# Designing a minibinder for Synechocystis slr1764

The target was the uncharacterized protein slr1764 from Synechocystis sp.

Target sequence: MLSLEKGQSLSLTKPDGSSIQKVRVGLSWDVASIGSNVDLDLFVVHKESKKVAFFNDKTAISGIKLSDDNLTGEGEGDDEFTELDATKTDDGDYYICVNIYDAKSRKQAFNLVNNAKATIYNNETNTALASYSITEDGGQNTGIIVAKLKDVGGSYEFTALGEYIVGDINEIAQVVFRK

Starting binder sequence: KKIYPPLKEEDIEIEAEIDDDDLEDAEVEEIKDDDKEKVFEFKSEKGKSAILKIKKTENFPEGGDFSAMAVKDDDGKSIINFFANNNFQNIKIQ

Modelled complex:
Amino acid sequence: MLSLEKGQSLSLTKPDGSSIQKVRVGLSWDVASIGSNVDLDLFVVHKESKKVAFFNDKTAISGIKLSDDNLTGEGEGDDEFTELDATKTDDGDYYICVNIYDAKSRKQAFNLVNNAKATIYNNETNTALASYSITEDGGQNTGIIVAKLKDVGGSYEFTALGEYIVGDINEIAQVVFRK
Amino acid sequence: KKIYPPLKEEDIEIEAEIDDDDLEDAEVEEIKDDDKEKVFEFKSEKGKSAILKIKKTENFPEGGDFSAMAVKDDDGKSIINFFANNNFQNIKIQ
């Protein structure tokens, strides 16, 4: 399993050079204070169509499926994940994002979050391909653009981004749309 | 997370000083948030502005995120996009 640094990319291919068509991005993190009730939400933004898949519209993007919200604190492995199917996704950039739910009212920020990590999988075989550990302090930011998956003719390229930002789902989505 | 219905059109009022031909990238500021209403002001670099007023009725979210922005729709017209506690809504600036 490869370890990616911020800004590095990986083409998602099988050993024989053919494209991996079904991928999963899993996110894991620890909360620095158990009593803080920090509620992190994974969402996906498709830049070209300006569509957002999130907890209240998990199927908004063709070929994208989000995990259920109730994965917090139980079992081992990823806290949340998204699945992408290249046979159903349109071309373009899919940004994998996280925000802290209701962060402004709750006065919460990513300084409360430790050990954030993204893992990219071949979803056909359930095998981990690479990981990206987010080592920068989140400070007073309330969201993060973790990574990008670019769909080019049914092939995915994963890019580690790790871009902290202040904003809710809508505000982060607008930043993505302007890239 | 609690899911709220979309805000009713009758509870949303937009006041724009001029044509909406360039409010893209307008800076937004929440200028009022009391028991009766929430108000945002959008100002463009060209000096054009819009005021979004949202009446606080029984449908108003009592928590969660709330943000508003001036953006372009697919036809290139300026609209107000807002997110209120689980819902995206688009409102024409006219």
């Amino acid at each position: 399993m490869l370890s990616l640094e911020k800004g590095q990319s990986l083409s998602l291919t099988k050993p024989d050079g053919s494209s991996i068509q079904k991928v999963r991005v899993g996110l894991s993190w620890d909360v620095a204070s158990i009593g803080s009730n920090v509620d992190l939400d994974l969402f996906v933004v498709h830049k070209e169509s300006k569509k957002v898949a999130f907890f209240n519209d998990k199927t908004a993007i063709s070929g994208i499926k989000l995990s259920d919200d109730n994965l917090t604190g139980e079992g081992e492995g990823d806290d949340e994940f998204t699945e992408l199917d290249a046979t159903k996704t349109d071309d373009g950039d899919y940004y994998i994002c996280v925000n802290i739910y209701d962060a402004k009212s709750r006065k919460q920020a990513f300084n409360l979050v430790n050990n954030a990590k993204a893992t990219i999988y071949n979803n056909e075989t359930n095998t981990a391909l690479a990981s990206y550990s987010i080592t920068e302090d989140g400070g007073q930011n309330t969201g993060i653009i973790v990574a990008k998956l670019k769909d080019v003719g049914g092939s995915y390229e994963f890019t580690a981004l790790g871009e902290y930002i202040v904003g809710d789902i809508n505000e982060i989505a607008q930043v993505v749309f302007r890239k | 997370k609690k899911i709220y219905p979309p805000l009713k059109e009758e509870d949303i009022e937009i006041e724009a000083e001029i044509d909406d031909d360039d409010l893209e990238d307008a800076e937004v500021e929440e200028i009022k948030d009391d028991d009766k209403e929430k108000v945002f002001e959008f100002k463009s670099e060209k000096g054009k502005s819009a005021i979004l007023k949202i009446k606080k009725t029984e449908n108003f979210p009592e928590g969660g995120d709330f943000s508003a922005m001036a953006v372009k729709d697919d036809d290139g017209k300026s609209i107000i996009n807002f997110f209120a506690n689980n819902n995206f809504q688009n409102i024409k600036i006219q």

All structures and binding outcomes here were computed rather than measured in the lab.

## The N-terminal loop

The first step changed binder Ile3 to Lys, Lys36 to Asp and Ala50 to Leu. Only Ile3 had a steady contact, resting against target Asn56. Introducing the three gave a large decline in predicted binding, so the starting design stayed. The variant had no reliable placement on the target, and no single change could be blamed.

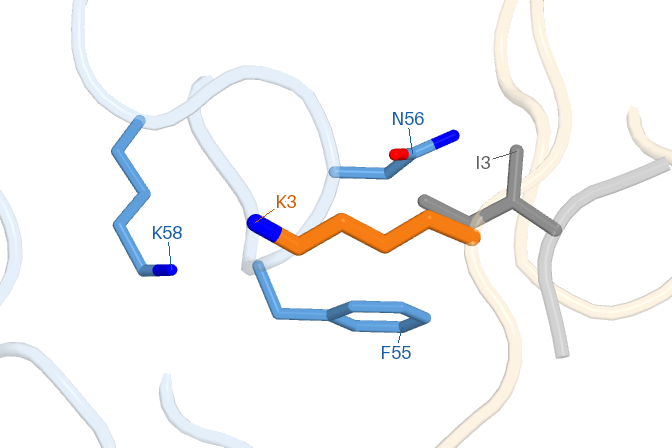
Binder Ile3 to Lys, with the old side chain in gray, the new one in orange, and target Phe55, Asn56 and Lys58 in blue. Dashes in these pictures mark polar contacts in a single prediction; the discussion ignores those that don't recur across predictions.

Next, binder Ile3, beside target Asn56, was changed to Lys alone. The predicted effect, judged against the starting design, was neutral, and the change was not kept. Lysine still lay against Asn56, plausibly through its hydrocarbon stem. The earlier decline therefore probably involved one or both of the other changes.

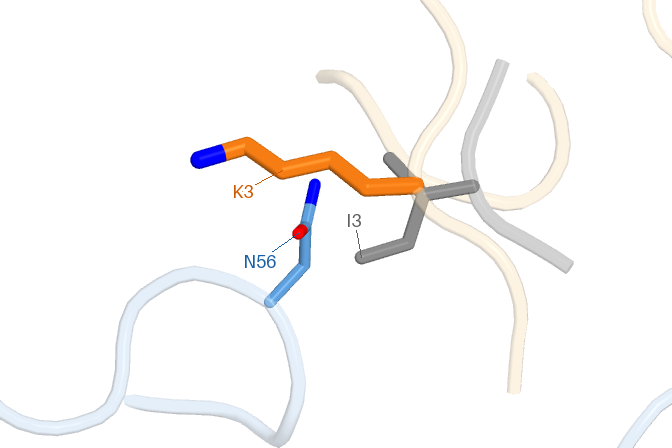
Binder Ile3 to Lys beside target Asn56.

## The loop facing target Asp102 and Asp168

Binder Asp65 was changed to His. The aspartate had hydrogen-bonded to the backbone of target Asp102 and leaned on target Asp168, close to both negative charges. This variant was predicted to bind far less tightly than the starting design, and its position was uncertain. The aspartate's hydrogen bonding or its fit in the loop may have outweighed any repulsion.

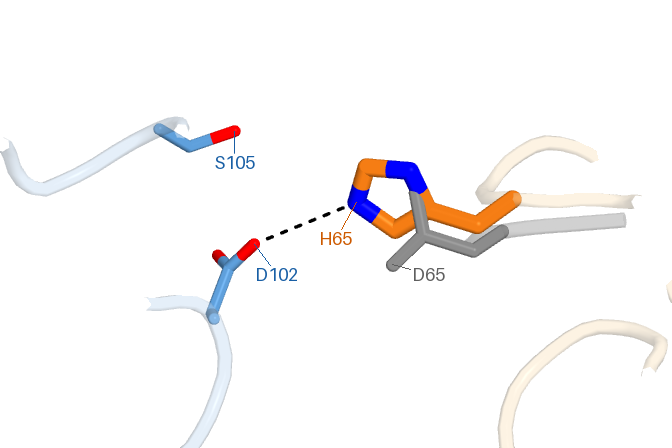
Binder Asp65 to His with target Asp102 and Ser105, the old binder overlaid on the new pose.

Binder Asp65 to Arg put a positive charge in place of the acid that sat near the same target aspartates. With arginine, predicted binding came out much weaker than for the starting design, and no dependable pose emerged. Together with histidine, this suggested that a short hydrogen-bond acceptor suited the site better than simple charge matching would imply.

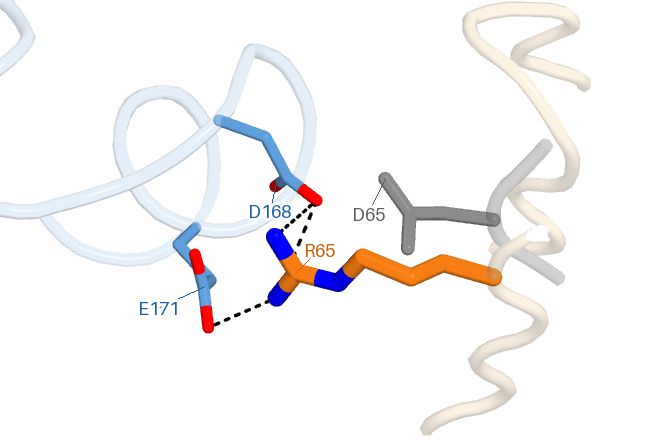
Binder Asp65 to Arg with target Asp168 and Glu171, the old binder overlaid on the new pose.

## The strands facing target Asn170

Binder Ile54 to Val, Met69 to Phe and Val71 to Leu came together. Met69 had lain across target Asn170, Glu171 and Gln174, Val71 had touched Gln174, and Ile54 had no steady partner. Once these changes were made, the binder was predicted to bind much more loosely than the starting design. Its placement was unresolved; bulkier side chains may have crowded the target helix, though none was tested alone.

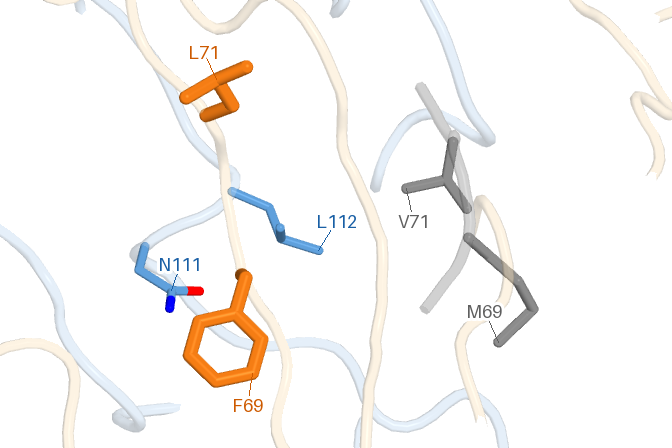
Binder Met69 to Phe and Val71 to Leu with target Asn111 and Leu112, the old binder overlaid on the new pose.

The next step changed binder Phe83 to Val, Asn86 to Ile and Asn87 to Tyr. Phe83 had nestled against target Phe54, Ile169 and Asn170. Asn86 had touched target Phe55 and Asn56, its backbone hydrogen-bonding to the latter, which Asn87 only grazed. Introducing the set brought a steep decline in predicted binding. No trustworthy pose remained, and lost aromatic packing was one possible cause among several.

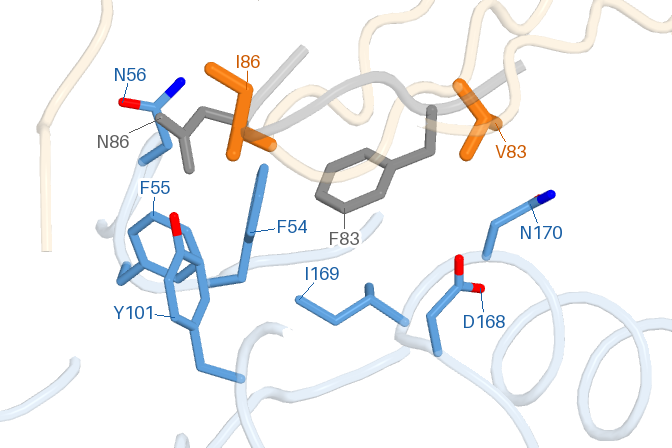
Binder Asn86 to Ile and Phe83 to Val with target Phe54, Phe55, Asn56, Tyr101, Asp168, Ile169 and Asn170.

## The loops around target Tyr101 and Asp102

Binder Gly64, whose backbone hydrogen-bonded to target Asp102, was changed to Tyr. The effect on predicted binding, judged against the starting design, was a large reduction. The new contacts could not be established. Glycine allows backbone angles that other residues resist, so tyrosine may have distorted the loop.

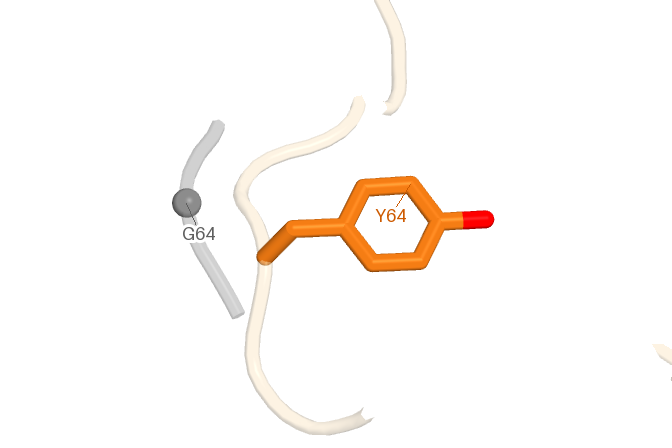
Binder Gly64 to Tyr, the old binder overlaid on the new pose, with no target residue near enough to draw.

Binder Phe66, which only brushed target Asp168, was changed to His. This variant was predicted to bind about as tightly as the starting design and was not kept. His66 made no steady contact, suggesting that this side chain contributed little directly. Elsewhere, binder Glu24 gained a salt bridge to target Arg178, while hydrogen bonds around target Asp102 rearranged.

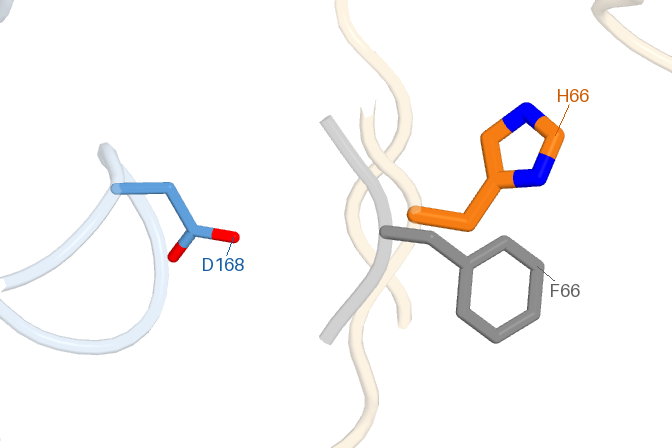
Binder Phe66 to His beside target Asp168.

Binder Pro5 to Glu, Ile18 to Leu and Val39 to Glu altered residues with no lasting target contact. With these, predicted binding came out about equal to the starting design, which stayed. The new residues found no partners either, probably explaining the indifference, although binder Gly63 gained a backbone hydrogen bond to target Ser105 and bonds to target Asp102 were lost.

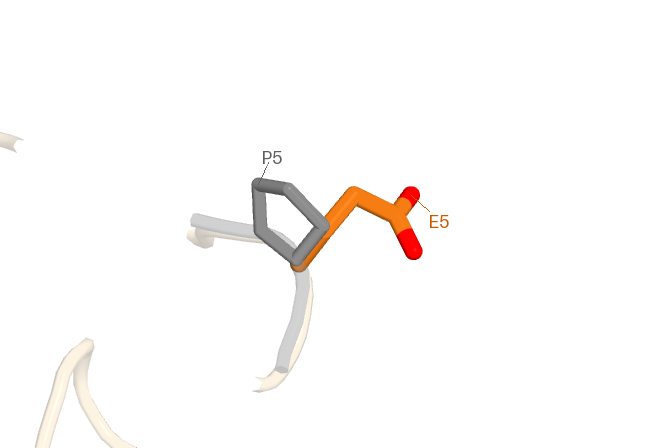
Binder Pro5 to Glu, with no target residue near enough to draw.

Binder Asn85, a loop residue with no steady target partner, was changed to Trp. Once tryptophan was in place, the binder was predicted to bind more loosely than the starting design. It could not be placed reliably, so contacts offered no explanation.

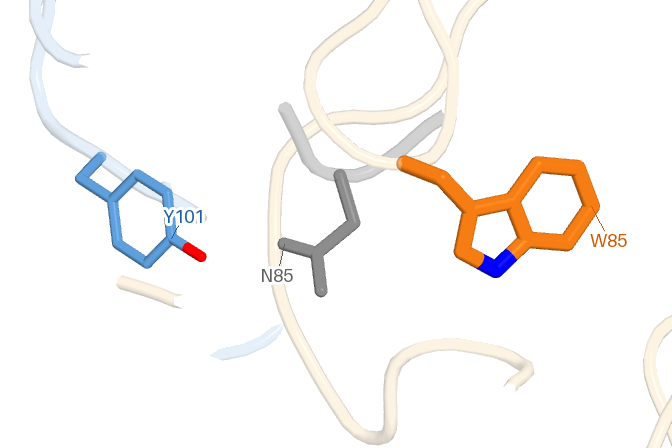
Binder Asn85 to Trp beside target Tyr101.

Binder Gly64 to Gln, Met69 to Gln and Asn86 to Phe followed. On the target, Gly64 had bonded to Asp102, Met69 had covered Asn170, Glu171 and Gln174, and Asn86 had met Phe55 and Asn56. Introducing the three caused a large drop in predicted binding and left the pose uncertain. Losing the glycine may again have mattered, but its effect was not isolated.

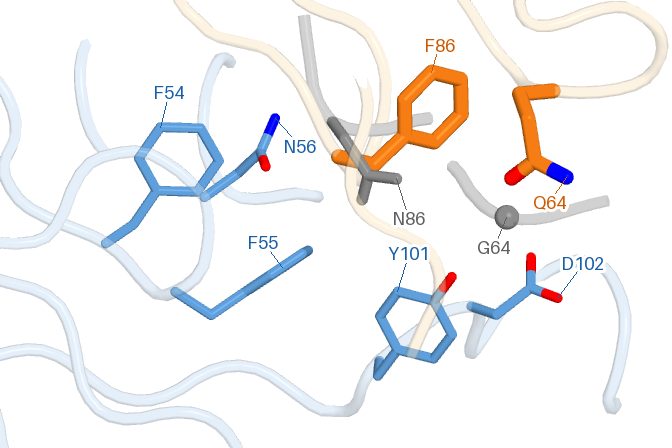
Binder Asn86 to Phe and Gly64 to Gln with target Phe54, Phe55, Asn56, Tyr101 and Asp102.

Binder Asn85, still without a steady contact, was then changed to Ile. Judged against the starting design, the predicted effect was a sharp reduction in binding, with no credible pose. Since both hydrophobic replacements fared poorly, asparagine perhaps supported the turn that presents binder Asn86 to the target.

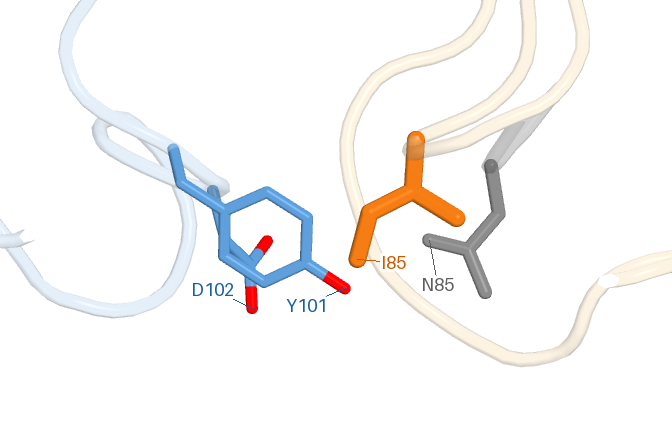
Binder Asn85 to Ile with target Tyr101 and Asp102.

Another step combined binder Lys1 to Val, Gly64 to Tyr and Val71 to Ser. Lys1 had formed salt bridges with target Asp39 and Asp41 and lain against target Phe55 and Tyr101; Gly64 and Val71 had met target Asp102 and Gln174, respectively. The variant was predicted to bind far less tightly than the starting design, and its placement was unclear. Removing the salt bridges may have hurt, but Gly64 to Tyr had already caused a large decline alone.

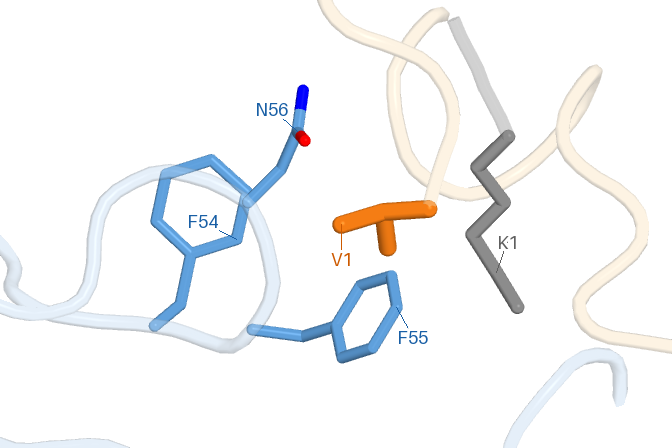
Binder Lys1 to Val with target Phe54, Phe55 and Asn56, the old binder overlaid on the new pose.

## The helix-facing surface and its surroundings

Binder Ile3 to Lys, Glu17 to Asp and Met69 to Gly were made together. Ile3 had touched target Asn56, Glu17 had no steady partner, and Met69 had rested on target Asn170, Glu171 and Gln174. With these changes, predicted binding came out stronger than for the starting design, and all three were carried forward.

Lys3 kept the contact with Asn56, while Gly69 only skimmed Asn170 and Gln174. Binder Ser67 gained hydrogen bonds to target Asn170, and the backbone of binder Glu24 bonded to target Arg178. Bonds to target Asp102 were lost, as was one from binder Asn81 to target Asn170. Removing methionine may have let the target helix settle closer, although the glycine was never tested alone.

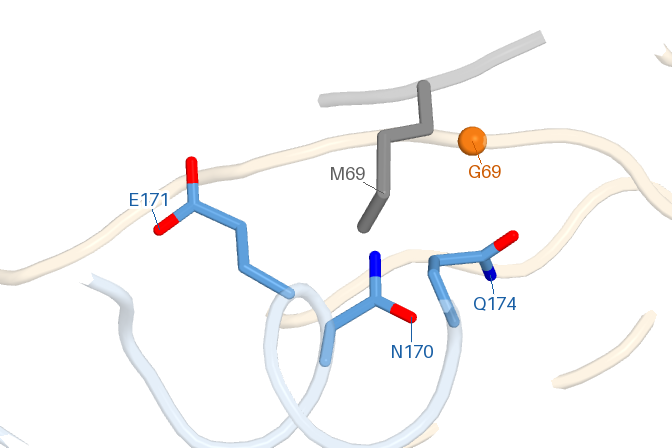
Binder Met69 to Gly with target Asn170, Glu171 and Gln174.

Binder Asn59, in a loop with no steady target contact, was changed to Asp. Once it was in place, the binder was predicted to bind more tightly than the best design so far, and the change was kept. Asp59 had no partner either, but binder Tyr4 gained a backbone hydrogen bond to target Asn56. The benefit was presumably indirect.

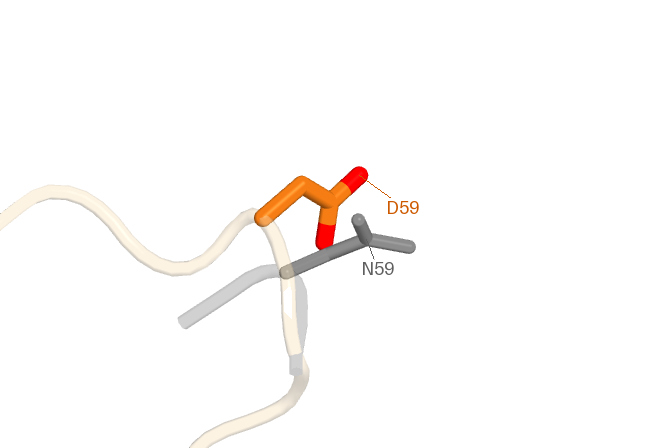
Binder Asn59 to Asp, with no target residue near enough to draw.

Binder Ser67 to Gln, Asn81 to Thr and Phe88 to Val came next. Ser67 had hydrogen-bonded to target Asp168 and Asn170 and touched Glu171. Asn81 had bonded to target Asn170 and Gln174 and touched Phe177, and Phe88 had sat against target Val52, Phe54, Asn170 and Phe177. Introducing the set left predicted binding far below the best design so far, and it was discarded. No reliable pose was found; disturbed hydrogen bonds and the missing aromatic ring could each have contributed.

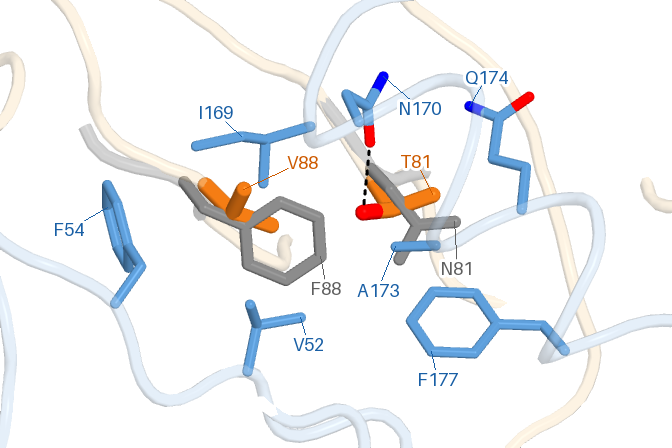
Binder Phe88 to Val and Asn81 to Thr with target Val52, Phe54, Ile169, Asn170, Ala173, Gln174 and Phe177.

Binder Glu15 to Ile, Ala16 to Glu and Ala84 to Ile altered strand residues that lacked steady target contacts. The effect on predicted binding, judged against the best design so far, was a large improvement, and all three were kept.

None of the new residues engaged the target steadily. Binder Asp65, however, left target Asp168, settled against target Asp102 and gained hydrogen bonds to it and to the backbone of target Ala103. Isoleucine favors strands, so the set may have steadied the fold and repositioned this loop, but no single change could be credited.

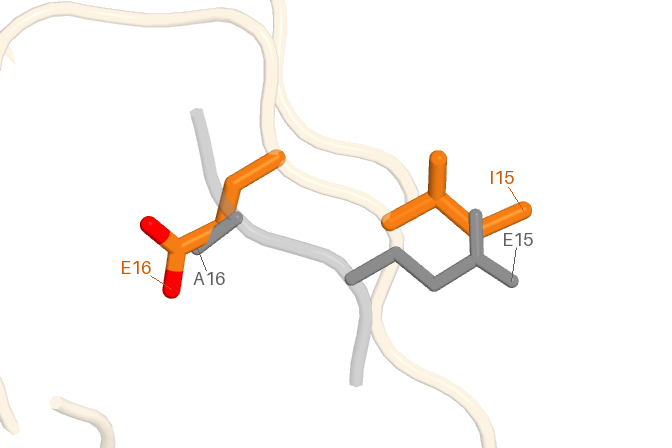
Binder Glu15 to Ile and Ala16 to Glu, with no target residue near enough to draw.

## The whole interface

The best design overall carried Ile3 to Lys, Glu15 to Ile, Ala16 to Glu, Glu17 to Asp, Asn59 to Asp, Met69 to Gly and Ala84 to Ile. It was predicted to bind far better than the starting design, with a confidently modelled interface.

Final binder sequence: KKKYPPLKEEDIEIIEDIDDDDLEDAEVEEIKDDDKEKVFEFKSEKGKSAILKIKKTEDFPEGGDFSAGAVKDDDGKSIINFFINNNFQNIKIQ

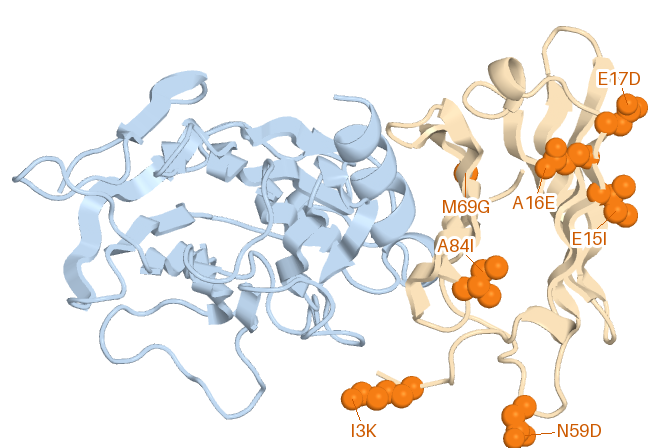
The final complex, with the target in pale blue, the binder in pale orange and side chains that differ from the start as orange spheres.

The predictions favored an aromatic center bordered by compact polar residues. Binder Phe83 lay against target Asp168, Ile169 and Asn170, and binder Phe88 against target Val52, Phe54, Asn170 and Phe177. Around them, binder Ser67 hydrogen-bonded to target Asp168 and Asn170, binder Asn81 to target Gln174, and binder Asn86 and Asn87 to target Asn56. The positive charge of binder Lys1 paired with target Asp39 and Asp41. These positions were changed only in groups, so their individual importance remained an inference.

Single changes gave firmer support for keeping the binder's flexible Gly64, polar Asn85 and hydrogen-bonding Asp65, which engaged the target from Asp102 to Ser105, and for aspartate at position 59. Glycine at 69 and isoleucines at 15 and 84 were favored as parts of combinations. The predictions argued against tyrosine at 64, histidine or arginine at 65 despite the acidic surroundings, bulky hydrophobic residues at 85, and combinations that enlarged positions 69 and 71 or shrank Phe83 or Phe88.